# Editing a nanobody against the phosphocarrier protein HPr

This site on HPr, a phosphocarrier protein from Eubacteriales, posed a problem of mixed chemistry. Its largely helical surface placed greasy isoleucine and leucine side chains among serine hydroxyls and positively charged residues. A binder had to cover the hydrocarbon without leaving the neighbouring polar groups short of partners.

Target sequence: MYRYETAVKNPTGLHARPASQMTQLCKKFSDNIALVCGTNRVNPKSIISILSAGIKQGTAVTVEVEGENEEAVCMQIVSLIENLTD

Starting nanobody: EVQLVESGGGLVQAGGSLRLSCVASGINIGNLEMAWYRQPPGNERDWVATIRGSITMYADSVKGRFTVSRDNAKNTLYLQMNSLEPEDTATYYCWDIDNDIWGQGTLVTVSS

The two are predicted to dock like this:
């Protein structure tokens, strides 16, 4: 398992377009992926899971990936989070 | 073989309504996370609505105008589109998120 802590900095957090972008990215990978926000464990391969979590601007998020390319996959997800603009 | 086939698109005047259908074969969609996306001409594919069980969620741009629903007996996903605007012009796709399967799309053109 590879883990990396980051934060959501964009104004809308993981709502609407960011949630869609996250799901589409994560569906490309066969790895087991989770976004951990406090005690909440979010499945980023599900749009409903992301939106229901209410991840807002300023939220600390730990990306956890377990799989064949877990470090490379984790860092792509982290890059998506850190480059969100809307 | 699993297939999703969208239908119901066409030309409609602004303010009009359309109902899109996505008929699934080879898989039961009753408990799957299913979504509608749209691709406006020359643009990226944008999320529209998602349904899983009784939970539905909508993009802000369509909230209050569009309704996603499912008929399990017909294995069909629907998108009811009301108060259509020219900005709703796009090819509409259904996506089986759980199995990562897309339909081929149906074109909706909204004229002013």
């Amino acid at each position: 398992m590879y883990r990396y802590e980051t934060a959501v900095k964009n104004p809308t957090g993981l709502h609407a377009r960011p949630a869609s972008q996250m799901t589409q990215l994560c569906k490309k990978f066969s790895d087991n992926i989770a976004l951990v926000c406090g005690t909440n464990r979010v499945n980023p391969k599900s749009i409903i899971s992301i939106l229901s979590a209410g991840i807002k601007q300023g939220t600390a998020v730990t990306v956890e990936v377990e799989g064949e390319n877990e470090e490379a996959v984790c860092m792509q997800i982290v890059s998506l989070i850190e480059n969100l603009t809307d | 073989e699993v297939q999703l086939v969208e239908s119901g698109g066409g030309l409609v005047q602004a303010g009009g309504s359309l109902r899109l259908s996505c008929v699934a074969s080879g898989i039961n969609i009753g408990n799957l996370e299913m979504a509608w996306y749209r691709q406006p001409p020359g643009n990226e594919r944008d999320w529209v609505a998602t349904i899983r069980g009784s939970i539905t969620m909508y993009a802000d741009s369509v909230k209050g105008r569009f309704t996603v629903s499912r008929d399990n007996a017909k294995n069909t996903l629907y998108l009811q589109m009301n108060s259509l605007e020219p900005e709703d012009t796009a090819t509409y796709y259904c996506w089986d998120i759980d199995n990562d399967i897309w339909g081929q799309g149906t074109l909706v053109t909204v004229s002013s």

All structures and binding effects here were a prediction model's presumably reasonable guesses, and none was measured. Residues were numbered sequentially along each chain, not by an antibody scheme. Each round edited the baseline, the best binder up to that point, and was compared with it. Edits were discarded unless described as kept.

## Tryptophan 95 to leucine

In the binder's CDR3 loop, Trp95 lay against target Thr23, Gln24 and Lys27. Predicted affinity after the edit was greatly reduced. No reliable binding arrangement emerged, perhaps because leucine could not span the stretch of helix covered by the broad indole ring.

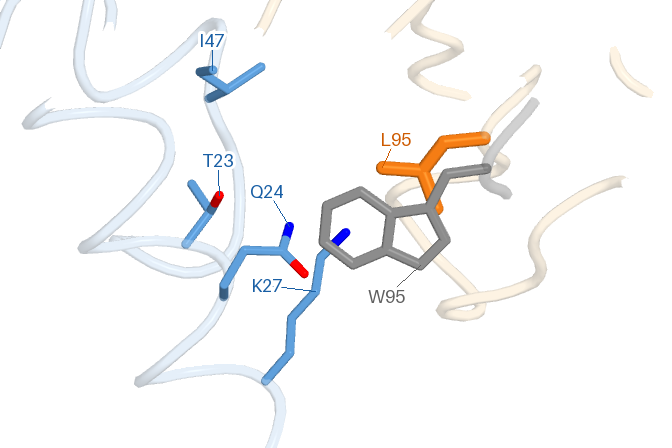
Tryptophan 95 to leucine, with the old side chain gray, the new one orange, and target Thr23, Gln24, Lys27 and Ile47 blue. In every panel, a dashed line is a polar contact in that particular model; only those that persist from model to model count as bonds in the text.

## Leucine 32 to asparagine

Leu32, in CDR1, had no consistent contact with the target. The prediction marked an improvement over the baseline, and the edit was kept. Asn32 made no lasting contact either, but binder Ile97 now rested against target Lys27. The benefit may have been indirect, through the way the loops sat.

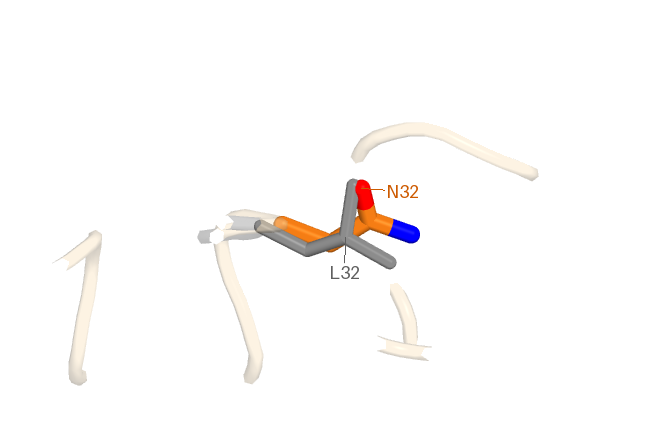
Leucine 32 to asparagine, with no target residue near enough to show.

## Glutamate 33 to leucine and threonine 50 to proline

Glu33, in CDR1, hydrogen-bonded to target Ser46 and the backbone of Ile47 and Ile48, while Thr50, in CDR2, touched target Ile48. Introducing both edits gave a steep decline in modelled binding. The variant could not be placed with confidence. Leucine lacks hydrogen-bonding groups on its side chain and proline can distort a strand, so either might have been responsible.

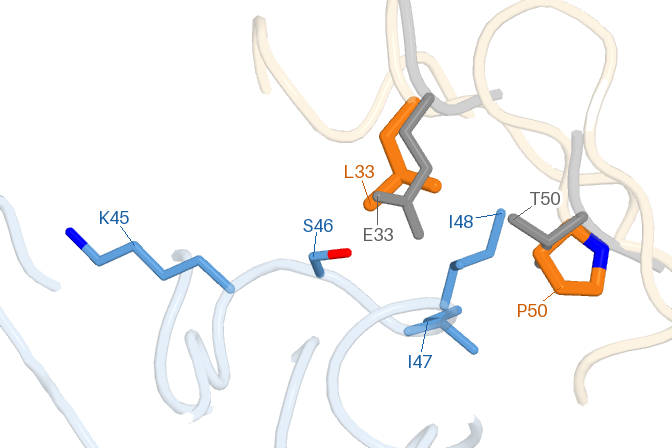
Glutamate 33 to leucine and threonine 50 to proline, overlaid on the earlier pose near target Ser46, Ile47 and Ile48.

## Methionine 57 to aspartate

Met57, in CDR2, covered target Ile48, Leu51 and Ser52. Expected affinity after the edit was much lower. The model found no dependable complex, plausibly because a short, charged side chain is costly to bury against hydrocarbon.

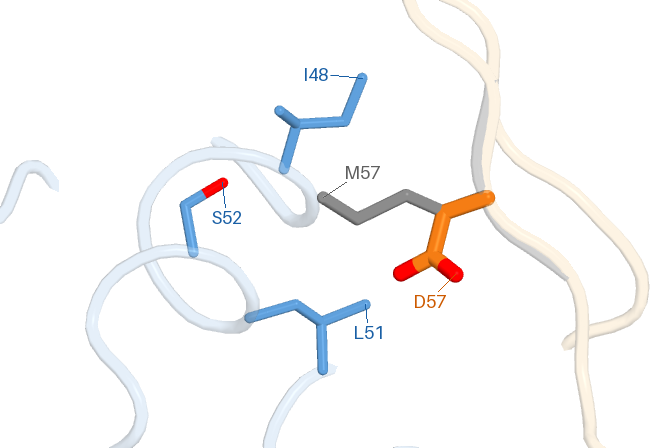
Methionine 57 to aspartate, overlaid on the earlier pose near target Ile48, Leu51 and Ser52.

## Aspartate 100 to asparagine

Asp100, in CDR3, leaned on target Lys27. Computed affinity showed no real departure from the baseline. Asn100 retained the contact and added a hydrogen bond to that lysine's backbone. The negative charge therefore seemed dispensable, and the extra bond brought no evident gain.

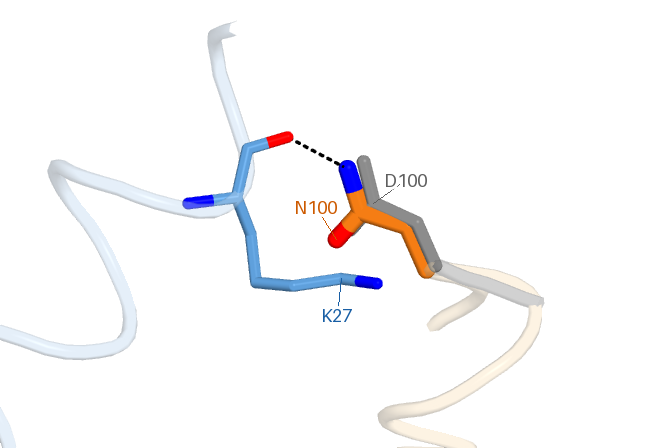
Aspartate 100 to asparagine beside target Lys27.

## Glutamate 33 to tyrosine

Binder Glu33 held target Ser46 and the adjoining backbone through hydrogen bonds. Introducing tyrosine brought a large decline in predicted binding. The binder's placement became uncertain, suggesting that a bulky phenol could not reproduce the carboxylate's bonding geometry.

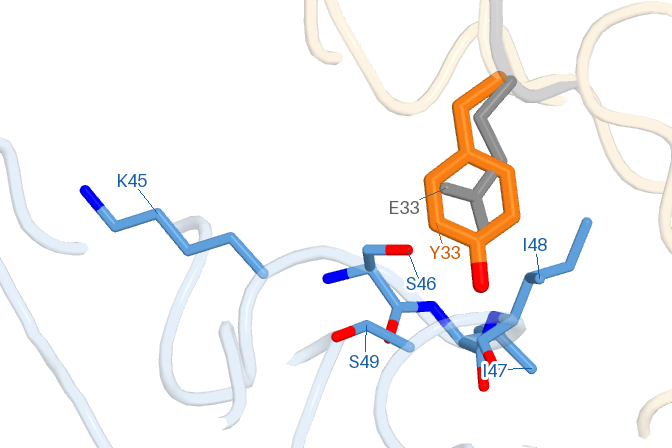
Glutamate 33 to tyrosine, overlaid on the earlier pose near target Lys45 through Ser49.

## Arginine 52 to lysine and isoleucine 97 to tyrosine

Arg52, in CDR2, hydrogen-bonded to target Ser46 and touched Ile48. Ile97, in CDR3, contacted target Ile47 and Lys27, bonding to the latter through its own backbone. Modelled affinity after these edits was sharply reduced. No trustworthy interface remained. Lysine's more limited hydrogen bonding or tyrosine's bulk could have been the cause.

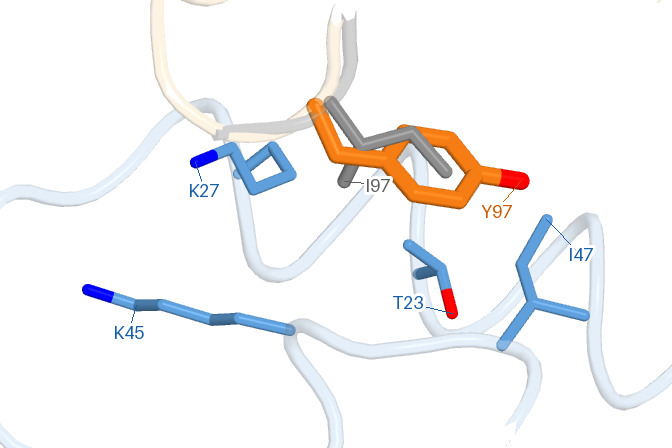
Isoleucine 97 to tyrosine, overlaid on the earlier pose near target Thr23, Lys27, Lys45 and Ile47.

## Glutamate 33 to isoleucine

Besides making hydrogen bonds, binder Glu33 pressed against target Ser46 and Ile48. The prediction registered a severe decline from the baseline. No clear binding mode was found. Although the target's isoleucines were close, hydrocarbon here probably left their backbone without a polar partner.

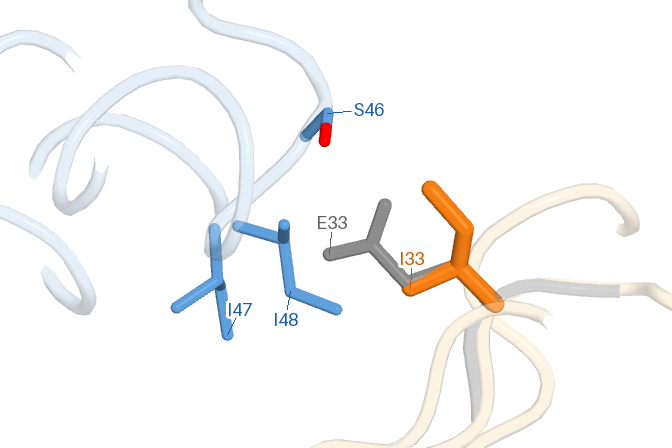
Glutamate 33 to isoleucine, overlaid on the earlier pose near target Ser46, Ile47 and Ile48.

## Methionine 34 to isoleucine and isoleucine 55 to valine

Met34, in CDR1, had no persistent target contact, whereas Ile55, in CDR2, touched target Ile48. Introducing the pair gave an improvement in predicted binding, and both edits were kept. Val55 still met target Ile48, and Ile34 gained no regular partner, so the contacts did not explain the gain.

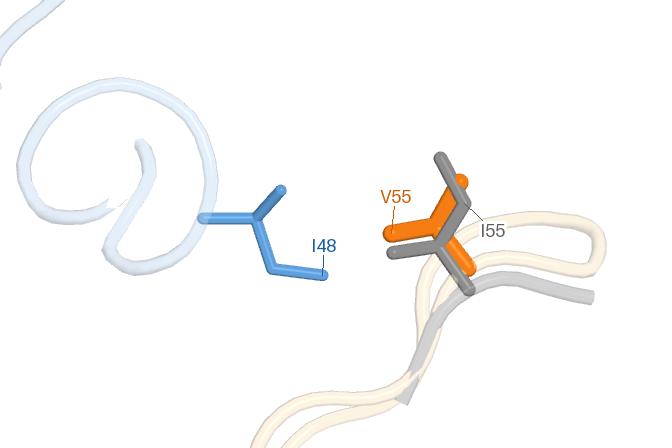
Isoleucine 55 to valine beside target Ile48.

## Arginine 52 to alanine

Binder Arg52 now hydrogen-bonded to both target Ser46 and Ser49 while lying against Ile48. Computed affinity after the edit was far lower. The complex could not be modelled reliably, presumably because a methyl group offered neither the reach nor the hydrogen bonds.

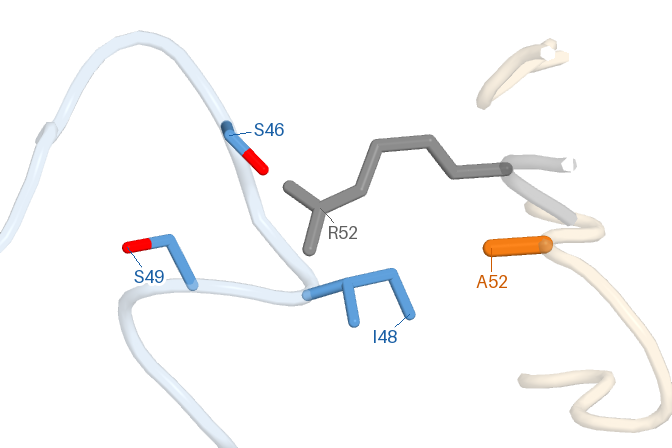
Arginine 52 to alanine near target Ser46, Ile48 and Ser49.

## Arginine 52 to tyrosine

The same binder arginine linked the two target serines beside Ile48. Expected affinity showed a large decline from the baseline. Tyr52 only grazed target Ile48 and bonded to neither serine, so a rigid ring seemed a poor substitute for a flexible chain tipped with hydrogen-bond donors.

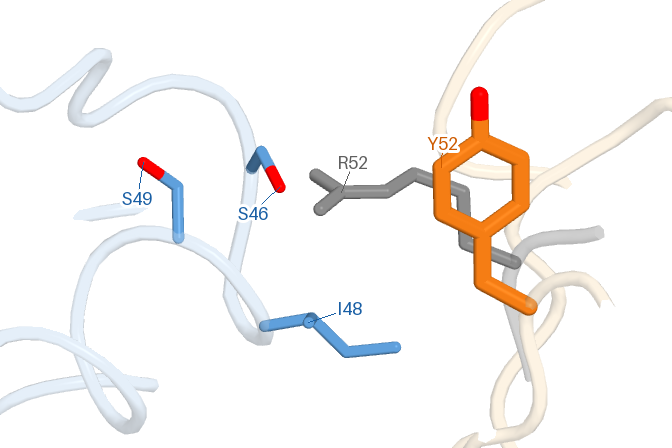
Arginine 52 to tyrosine near target Ser46, Ile48 and Ser49.

## Isoleucine 97 to leucine and aspartate 100 to glutamate

Both CDR3 residues touched target Lys27, and Ile97 also reached target Ile47. Introducing these edits produced a steep drop in modelled binding.

Leu97 now sat against target Lys45 and Ser46, and Glu100 formed a salt bridge with that lysine. Binder Tyr37 traded its hydrogen bond with target Ser20 for bonds to Thr23 and Lys27. Binder Glu33 lost its bond to the target's Ile48 backbone, and binder Trp47 left target Ala16. Two chemically conservative edits had apparently shifted the whole interface, at a cost the new bonds did not repay.

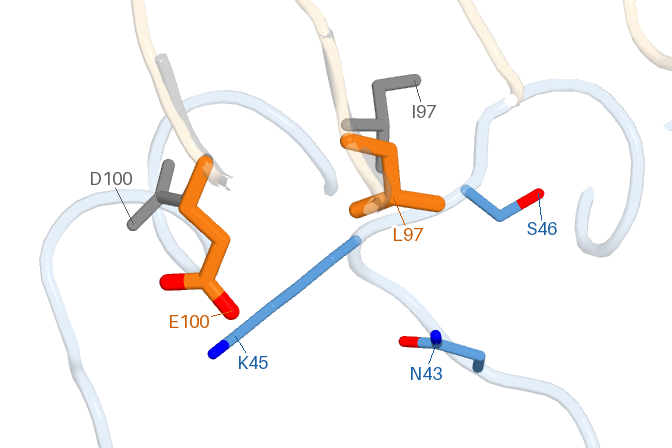
Isoleucine 97 to leucine and aspartate 100 to glutamate near target Asn43, Lys45 and Ser46, with the old binder overlaid on the new pose.

## Glutamate 33 to lysine

Binder Glu33 offered its carboxylate to target Ser46 and the nearby backbone. Predicted affinity after the charge reversal was greatly reduced. No convincing complex formed. Like the other replacements here, lysine probably failed to accept the hydrogen bonds that glutamate did.

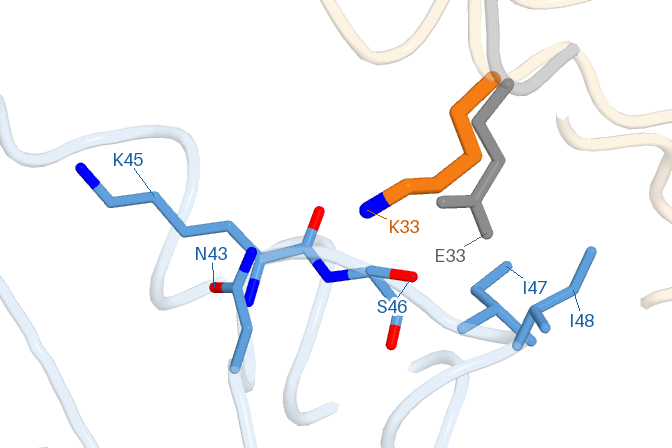
Glutamate 33 to lysine, overlaid on the earlier pose near target Lys45 through Ile48.

## Threonine 50 to isoleucine and arginine 52 to tyrosine

Both CDR2 residues contacted target Ile48, and Arg52 also bonded to target Ser46 and Ser49. The prediction indicated a major decline from the baseline. The binding geometry was unresolved. Tyr52 had already been damaging alone, so the effect of Ile50 could not be judged.

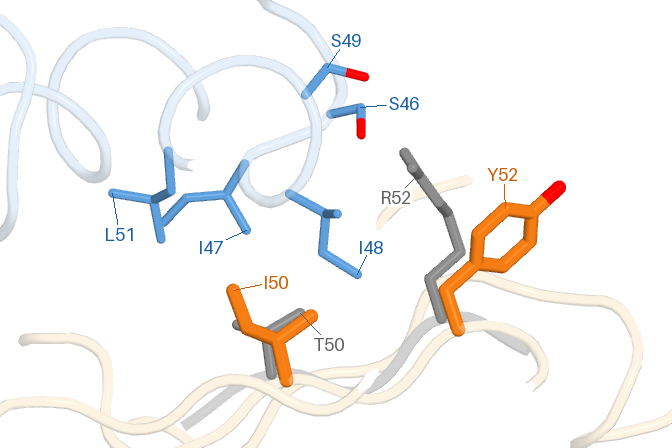
Threonine 50 to isoleucine and arginine 52 to tyrosine near target Ser46, Ile48, Ser49 and Leu51.

## Valine 55 to isoleucine

Binder Val55 rested on target Ile48. Restoring isoleucine gave no appreciable shift in computed binding. The contact persisted, suggesting that the earlier paired gain owed more to Ile34, perhaps through packing within the nanobody.

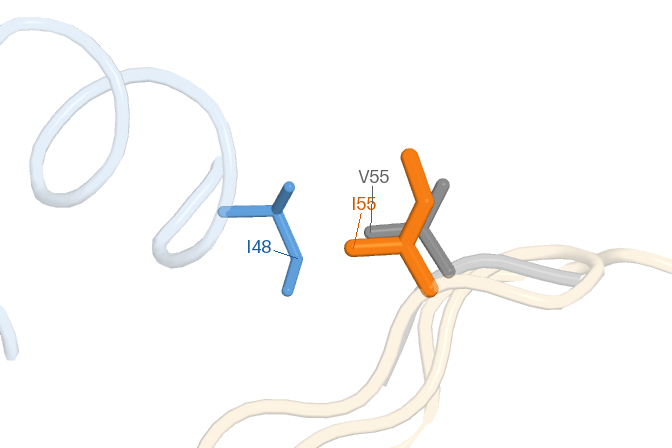
Valine 55 to isoleucine beside target Ile48.

## Isoleucine 51 to serine

Ile51, in CDR2, only brushed target Ile48. Predicted affinity after the edit was improved, and serine was kept. Its contact was equally marginal, leaving the gain without a direct explanation at the interface.

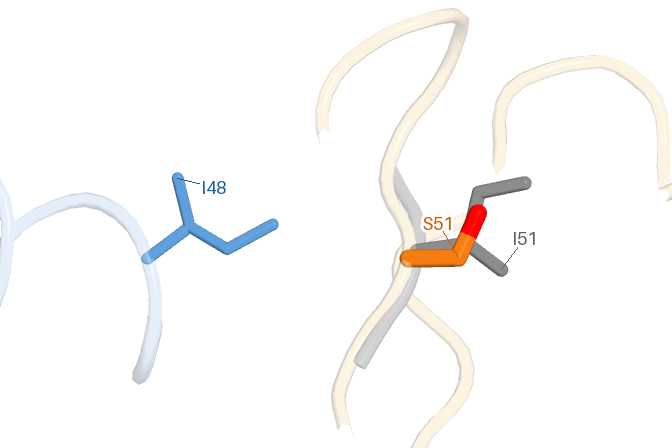
Isoleucine 51 to serine near target Ile48.

## Isoleucine 97 to threonine

Binder Ile97 nestled against target Lys27 and Ile47. Modelled affinity showed a sharp decline from the baseline. Thr97 preserved the backbone hydrogen bond to target Lys27 but lost both packing contacts. Binder Tyr37 picked up target Ile47, while binder Glu33 lost its bond to the target's Ile48 backbone. Isoleucine's particular hydrophobic shape probably helped seat the binder.

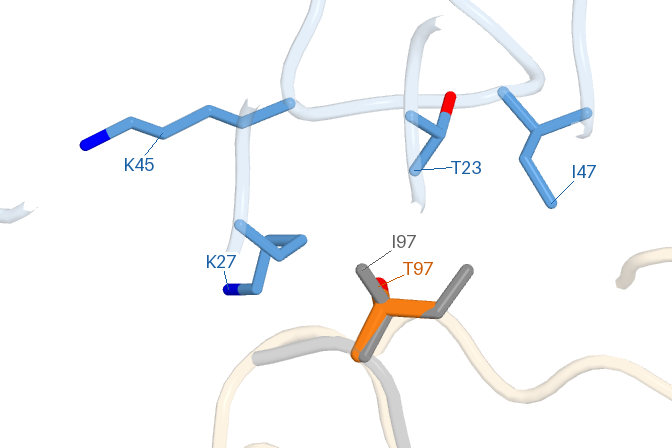
Isoleucine 97 to threonine near target Thr23, Lys27, Lys45 and Ile47.

## Valine 55 to proline and aspartate 100 to tyrosine

Binder Val55 touched target Ile48, and binder Asp100 touched target Lys27. Introducing both edits led to a large decline in expected binding. The model settled on no reliable placement. Proline may have bent CDR2 or tyrosine crowded the interface, but their effects were not separated.

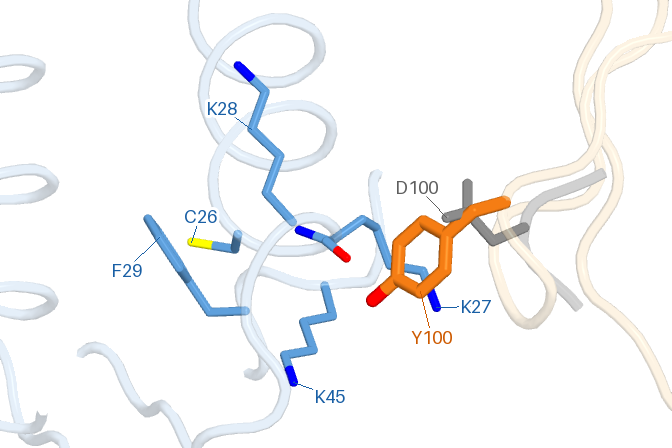
Aspartate 100 to tyrosine, overlaid on the earlier pose near target Cys26 through Phe29 and Lys45.

## Valine 55 to isoleucine alongside Ser51

In the baseline carrying Ser51, Val55 still met target Ile48. Predicted affinity after the edit was essentially unchanged. Ile55 held that contact and binder Tyr37 gained one with target Ile47, so either branched side chain seemed adequate.

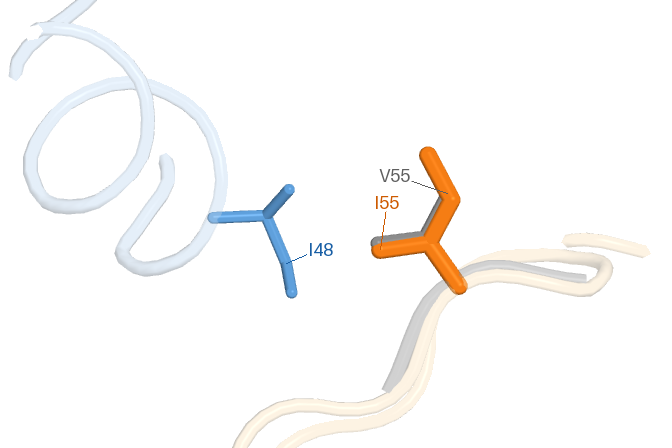
Valine 55 to isoleucine next to target Ile48.

## The resulting design and the site's preferences

The best design combined leucine 32 to asparagine, methionine 34 to isoleucine, isoleucine 51 to serine and isoleucine 55 to valine. Its predicted binding was far better than the starting nanobody's, and its interface was modelled with confidence.

Final sequence: EVQLVESGGGLVQAGGSLRLSCVASGINIGNNEIAWYRQPPGNERDWVATSRGSVTMYADSVKGRFTVSRDNAKNTLYLQMNSLEPEDTATYYCWDIDNDIWGQGTLVTVSS

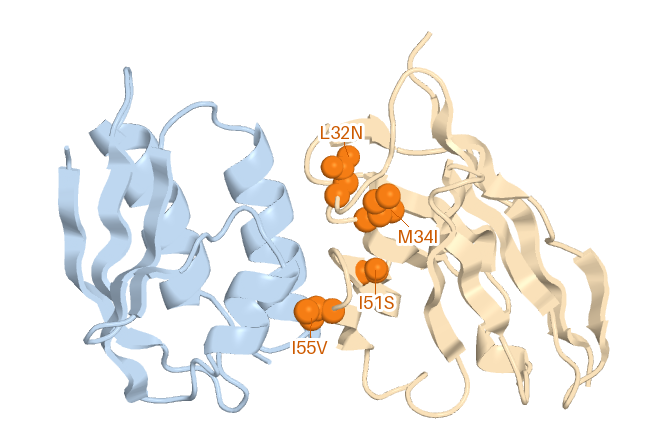
The final complex, with the target pale blue, the binder pale orange and side chains that differ from the start as orange spheres.

The predictions favored a binder that met the target's Ser46 to Ser49 segment with specific polar partners: glutamate at position 33 for Ser46 and the backbone, and arginine at 52 for both serines. Around these they favored hydrophobic cover, with binder Met57 over target Ile48 and Leu51, the broad ring of binder Trp95 along target Thr23, Gln24 and Lys27, and binder Ile97 against target Lys27 and Ile47. Binder position 55 accepted valine or isoleucine, and position 100 aspartate or asparagine.

The framework also contributed in the model, though these positions were never edited. Its Tyr37 hydrogen-bonded to target Ser20, its Asp46 formed a salt bridge with target Arg17, and its Trp47 covered target Ala16, Ile47 and Leu51.

The predictions disfavored replacing binder Glu33 or Arg52, putting a negative charge at 57, or using a smaller side chain at 95 or a polar one at 97. They favored preserving those contacts and adjusting neighbours that scarcely met the target, at positions 32, 51 and probably 34.